# Substitutions in a minibinder against an S26 family signal peptidase

The target is an S26 family signal peptidase from Bacteroidaceae.

Target sequence: MRKIPNELFFSRVEAEIAGGRPVRFRLKGWSMFPLLRDGRDEVVLYPCTEDELQPMDVVLFRYNGRHVLHRIIRREGTRLYIRGDGSFVAREQCTVADVVGKVRFVIRPSGKVLSVSSRRWRLPGMLWNRMGIFRNPLLRILRCLAG

Starting binder sequence: EKVKLVFVPVLSYFPDPDTGEEELGINIELYVEKNGKLKLVGKSKLIKNFTEEEIDEVYEKLEKELKKIAKKYN

Here is the predicted structure of the unmutated complex.
Amino acid sequence: MRKIPNELFFSRVEAEIAGGRPVRFRLKGWSMFPLLRDGRDEVVLYPCTEDELQPMDVVLFRYNGRHVLHRIIRREGTRLYIRGDGSFVAREQCTVADVVGKVRFVIRPSGKVLSVSSRRWRLPGMLWNRMGIFRNPLLRILRCLAG
Amino acid sequence: EKVKLVFVPVLSYFPDPDTGEEELGINIELYVEKNGKLKLVGKSKLIKNFTEEEIDEVYEKLEKELKKIAKKYN
């Protein structure tokens, strides 16, 4: 039996995106909770140009030798400020050149496909990311209830 | 009214029940994209236990399988 290292998984994702093909995969972890749930939600990642990258986009990017799927909070020229929806304190900065691709669709466990351009996706994302000082207390509560 | 066919590689991890280690599985799904929505219309078989060197051959095999289904939408 042959084992594929975690970085080979993401190098395969990069190769598909570089070839112009979307790729579907399931996320692990809690860093995009509550909007994306660990072990259940899947995403369809698409190639994107650097000019397409905007605040609120969820992107896969290279960071400190690994791959991270988080949300762009703010963009300044080629610099991106990034945070996971489920991150309490952690923040990332990268450049547009570090981005592998962006999420266009989310697939729920029911098989339902949700476009990230839809209000069903955009409104919860905007509300979550505009909560200010209330975000982290609510996140803590939601993590306890899910947990 | 125009539909767009999208071939979507699906990359999955599968835990080995004996060791707890995960192995990569690959299949391809065929979707119809219309009005910003995707509808699944075909799935290839899932392939596991391949090397990095075998990956391109695996994709070619899976794509051939789905191209037969895709002809329904030409």

Binding was never measured, and all structures and outcomes here are computed predictions.

## V to I at position 8, T to P at position 51

In the starting template, V8 on the first strand lies against target P22, V23 and R24, and loop residue T51 touches target R2. When both substitutions are introduced, the predicted complex is about as tight, and the template stays. I8 also reaches target V44, while P51 makes no lasting contact.

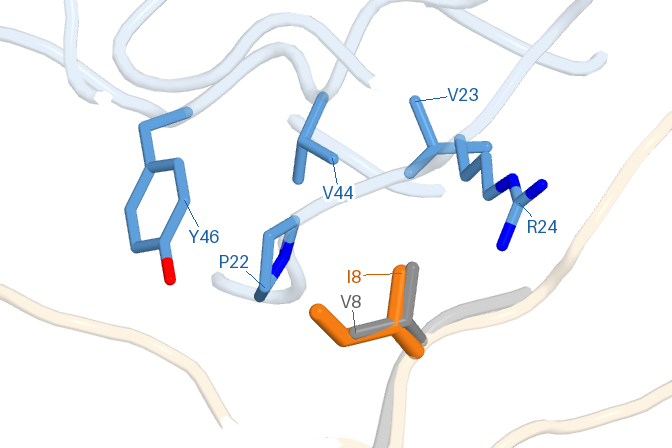
V (gray) to I (orange) at position 8, with target P22, V23, R24, V44 and Y46 in blue. In every panel, a dashed line is a polar contact in that particular model; the discussion ignores those that don't recur across predictions.

## V to I at position 6, V to W at position 10

V6 and V10, on the first strand, rest on target P22 and R24 respectively. This candidate is predicted to bind far more loosely than the template. It has no reliable placement, so crowding by tryptophan is only a conjecture.

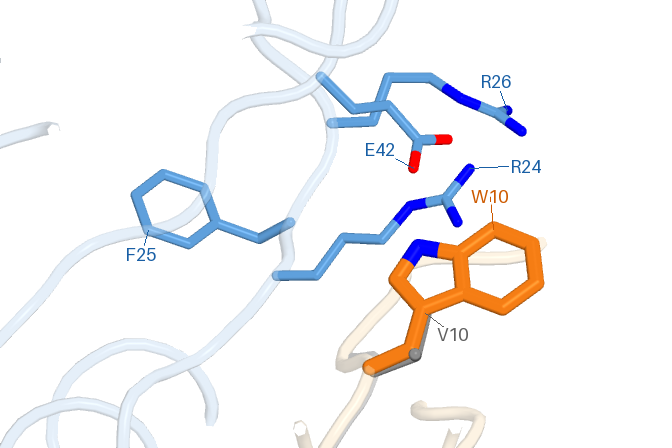
V to W at position 10, with target R24, F25, R26 and E42.

## E to V at position 21, E to D at position 52

E21 on the second strand touches target K3, and helical E52 touches target L8. The pair is predicted to roughly match the template, which is retained. V21 loses its contact and D52 only grazes target R12, suggesting that neither original contact contributes much.

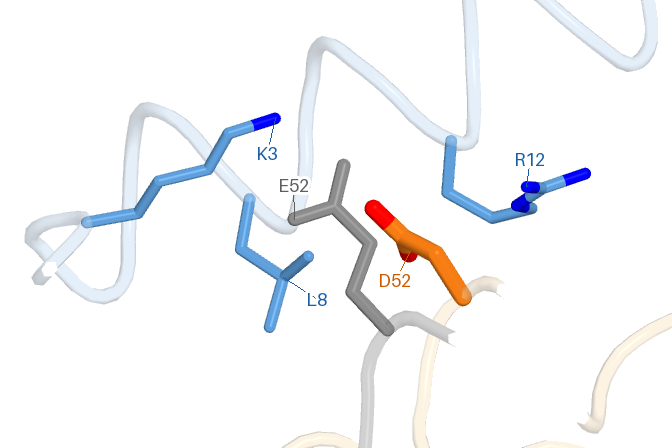
E to D at position 52, with target K3, L8 and R12.

## L to Y at position 11, F to L at position 50

L11 on the first strand nestles among target F9, R12, V13 and V23, while loop residue F50 brushes target R2 and I4. With both substitutions in place, predicted binding falls. Y11 hydrogen-bonds to target R12 and E16 but loses V13, perhaps fitting this largely nonpolar patch less well.

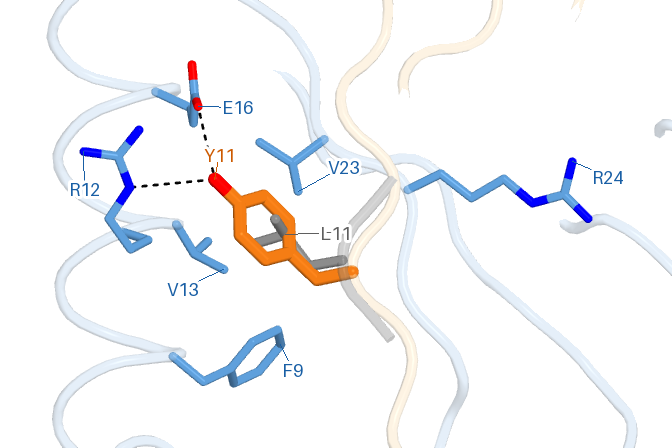
L to Y at position 11, with target F9, R12, V13 and E16.

## L to H at position 24, L to I at position 38

L24 on the second strand contacts target I4 and F9, and L38 on the third contacts target F105. In predicted binding, this candidate is superior, and it becomes the template. H24 keeps target F9, I38 adds target V113, and binder Y13 gains packing and hydrogen bonds with target R26. Better anchoring of Y13 may explain the gain, though neither substitution is tested alone.

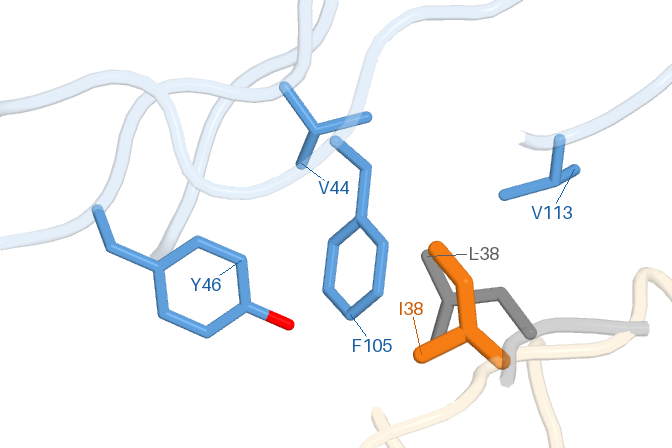
L to I at position 38, with target V44, Y46, F105 and V113.

## L to I at position 11, E to L at position 63

L11 occupies the patch around target F9, and helical E63 forms a salt bridge with target R21. All told, the candidate is expected to bind more weakly. I11 keeps the same partners, but the bridge disappears, as do the hydrogen bonds from Y13 to target R26. Either loss could be responsible.

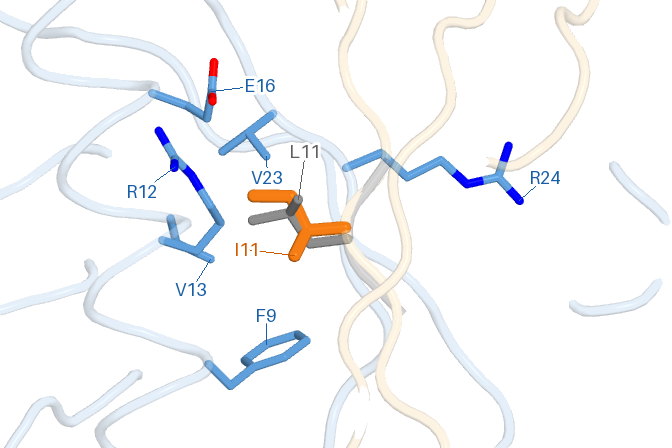
L to I at position 11, with target F9, R12, V13 and V23.

## E to L at position 22, Y to W at position 31

On the second strand, E22 pairs with target K28 and Y31 hydrogen-bonds to target R24. When both are replaced, the modelled complex is far weaker. L22 leans on target K28, W31 meets target V44 and I107, and Y13 loses its bonds to target R26. The new nonpolar contacts apparently cannot replace the polar ones.

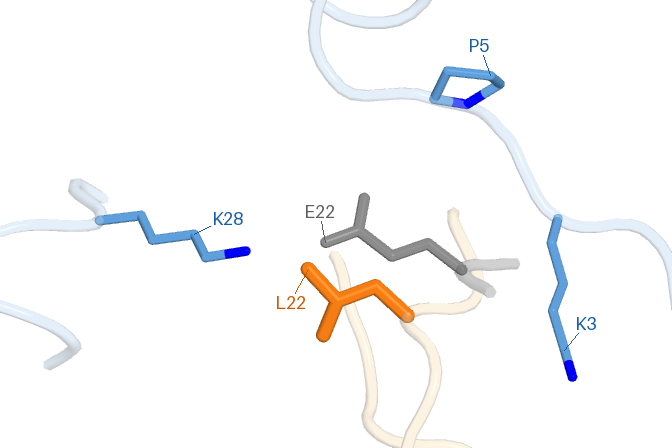
E to L at position 22, with target K3, P5 and K28.

## G to P at position 20, E to K at position 63

G20 on the second strand skims target K3, and E63 pairs with target R21. The prediction flags this candidate as far looser than the template. K63 puts a positive charge beside target R21, and the binder shifts. Repulsion is a likely cause, although proline may also strain the strand.

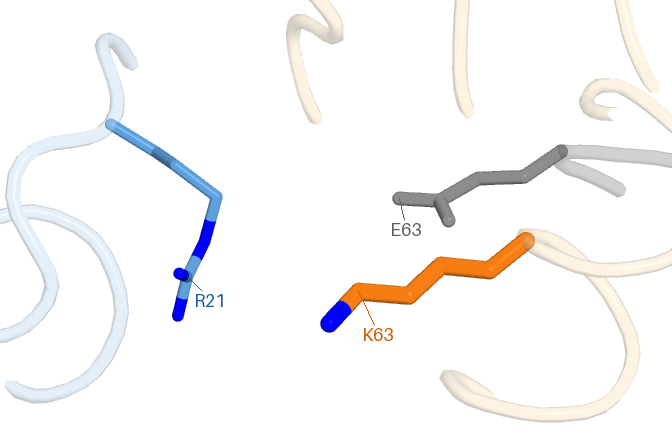
E to K at position 63, with target R21.

## S to P at position 12, H to S at position 24

S12 on the first strand grazes target F9, and H24 rests against it. This pair is predicted to underperform the template. The binder shifts, S24 scarcely reaches the target, and Y13 loses target F9 and its backbone bond to target R26. Proline, which lacks an amide hydrogen, may disturb the strand, and serine may be too small.

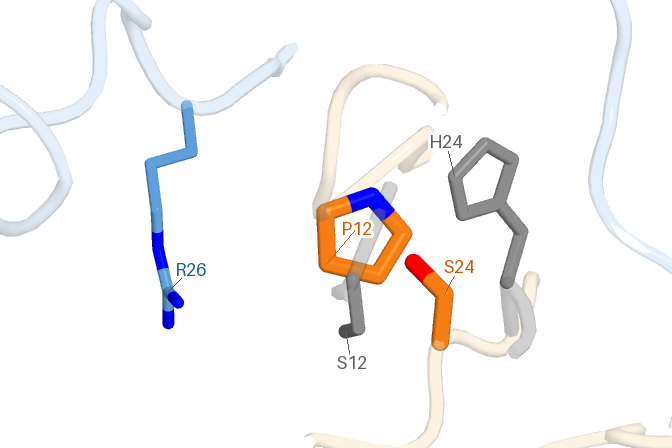
S to P at position 12 and H to S at position 24, with target R26 and the old binder laid onto the new pose.

## V to L at position 10, E to Q at position 63

V10 lies against target R24, and E63 offsets the charge of target R21. With these substitutions in place, computed binding falls sharply. No dependable pose emerges to explain why, though the candidate gives up both a strand-favoring valine and a complementary charge.

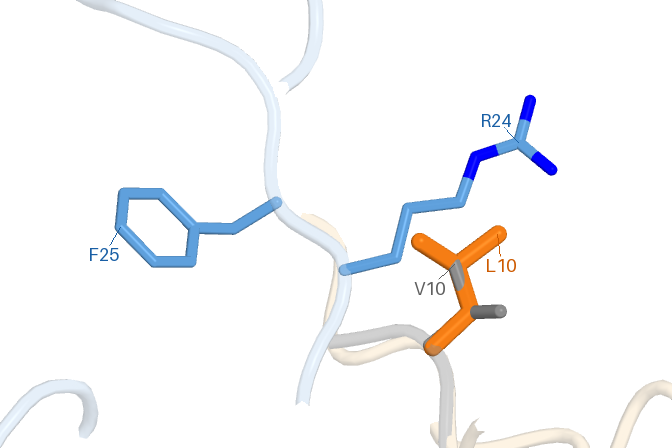
V to L at position 10, with target R24 and F25.

## L to R at position 11, I to V at position 38

L11 sits by target F9 and R12, while I38 touches target F105 and V113. For binding the target, this candidate is predicted to be far inferior to the template. Its placement is uncertain, but arginine would plausibly be unwelcome in a nonpolar patch beside target R12.

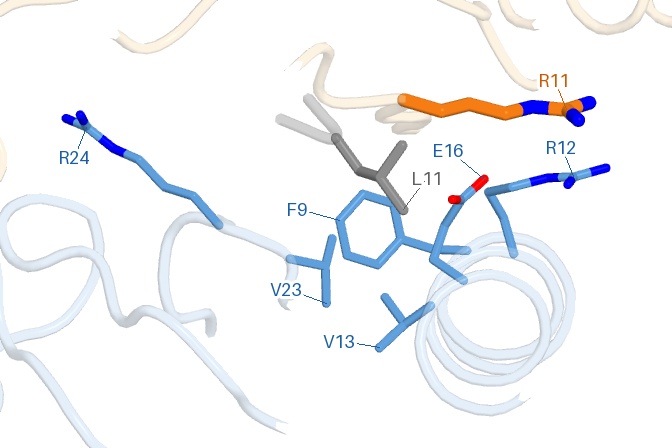
L to R at position 11, laid onto the template's pose, with target F9, R12, V13 and V23.

## P to S at position 9, I to L at position 38

P9 on the first strand touches target E16 and R21 and bonds to the backbone of target R24; I38 contacts target F105 and V113. Overall, the candidate is predicted to bind more strongly, and it becomes the template. S9 adds hydrogen bonds to target E16, R21 and the P22 backbone, H24 bonds to target R12, and L38 gives up target V113. Serine probably extends the strand pairing by supplying the amide hydrogen that proline lacks.

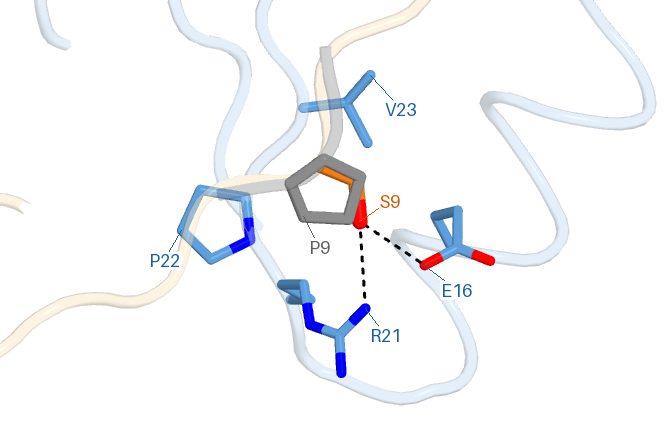
P to S at position 9, with target E16, R21, P22 and V23.

## S to A at position 12, E to D at position 52

S12 lightly touches target F9, and E52 lies on target L8. When both substitutions are introduced, the predicted complex is weaker. D52 keeps its partner and A12 has none. The cost may be indirect, as Y13 and H24 lose hydrogen bonds to target R26 and R12 respectively.

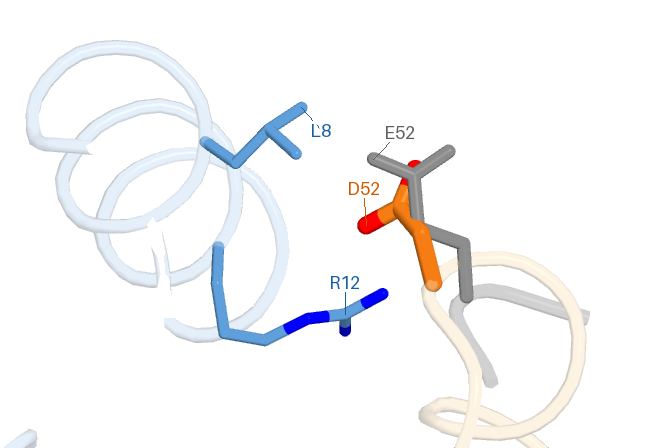
E to D at position 52, with target L8 and R12.

## E to D at position 21, E to S at position 33

On the second strand, E21 touches target R2 and K3, and E33 forms a salt bridge with target R104. Predicted binding is about level with the template, which stays. Neither new residue holds a contact, so these interactions appear dispensable.

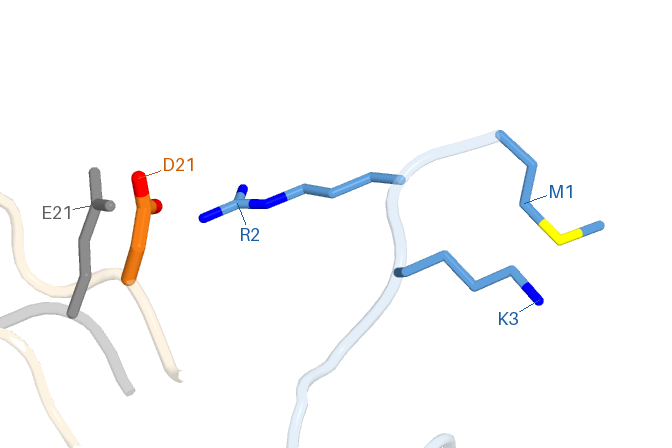
E to D at position 21, with target M1, R2 and K3.

## E to P at position 29, Y to R at position 59

E29 on the second strand pairs with target R24, and helical Y59 rests on target E16. This set is predicted to underperform the template by a wide margin. P29 loses the salt bridge, while R59 pairs with target E16 but approaches target R12 and R21. Repulsion, the lost bridge and proline within a strand could all contribute.

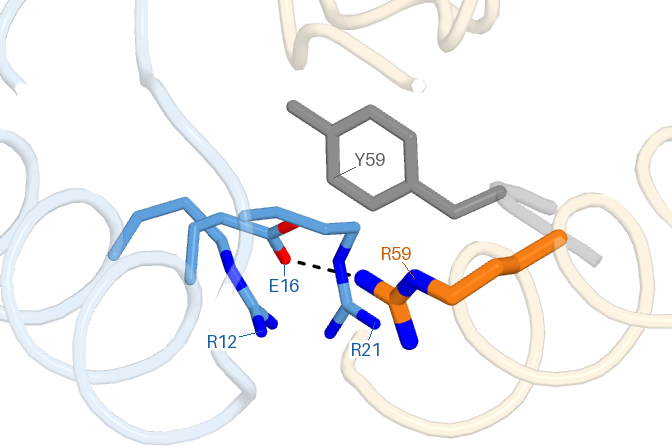
Y to R at position 59, with target R12, E16 and R21.

## S to H at position 9, E to W at position 23

S9 hydrogen-bonds to target E16 and R21, and E23 on the second strand brushes target K3. With both replaced, expected binding drops. H9 keeps the backbone pairing but loses the bond to target R21, and W23 only skims target R2. Position 9 may suit a smaller polar side chain.

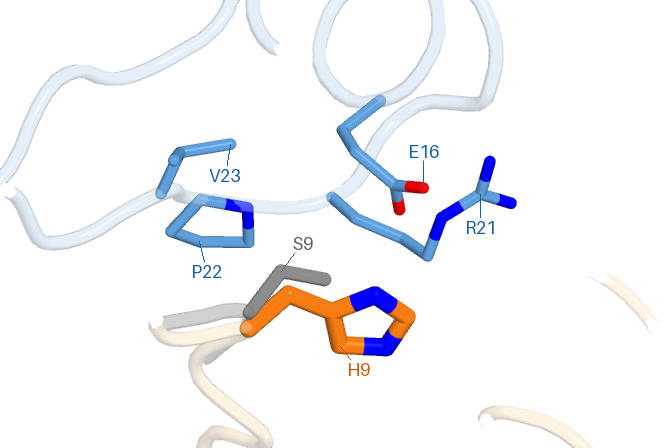
S to H at position 9, with target E16, R21, P22 and V23.

## V to D at position 10, H to V at position 24

V10 contacts target R24, while H24 touches target I4 and F9 and bonds to target R12. In predicted binding, this candidate is far inferior to the template. D10 sits near target E42, and V24 retains only target I4. Repulsion between the acids and loss of the histidine contacts are both plausible causes.

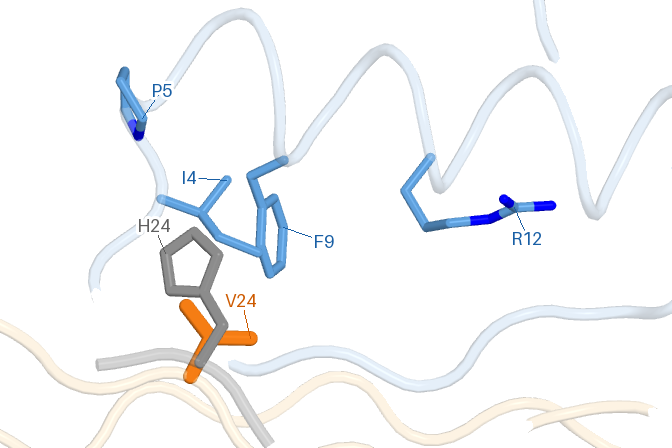
H to V at position 24, with target I4, P5, F9 and R12.

## P to S at position 9 and L to H at position 24 together

The best design carries only these two substitutions, since position 38 has returned to leucine. It is predicted to bind far better than the starting binder, with a confidently modelled interface.

Final binder sequence: EKVKLVFVSVLSYFPDPDTGEEEHGINIELYVEKNGKLKLVGKSKLIKNFTEEEIDEVYEKLEKELKKIAKKYN

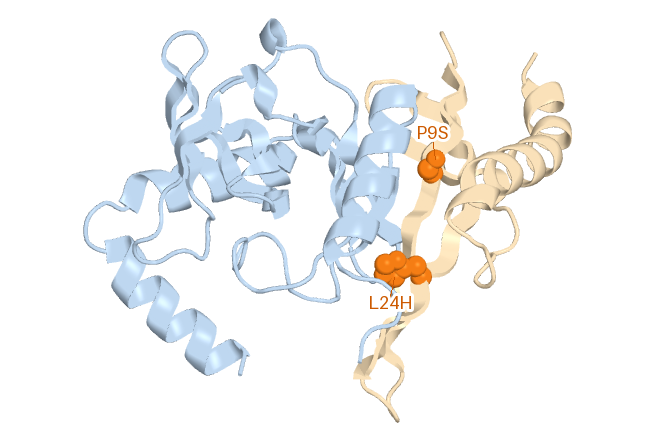
The final complex, with the target pale blue, the binder pale orange and the side chains that differ from the start as orange spheres.

The predictions favor a first strand that pairs with the target backbone from P22 to R26. Along it, they prefer a small polar serine at position 9, valine at 10, leucine at 11 against target F9, and Y13 bonded to target R26. Histidine at binder position 24 appears to suit target F9 and R12 by combining ring packing with hydrogen bonding. Binder E22, E29 and E63 complement target K28, R24 and R21, whereas binder positions 21, 33 and 51 tolerate the changes tried.

Because substitutions come in pairs, individual effects remain inferences. With that caveat, the predictions disfavor replacing binder V10 or L11, placing positive charge at 59 or 63, and putting proline in the strands that meet the target.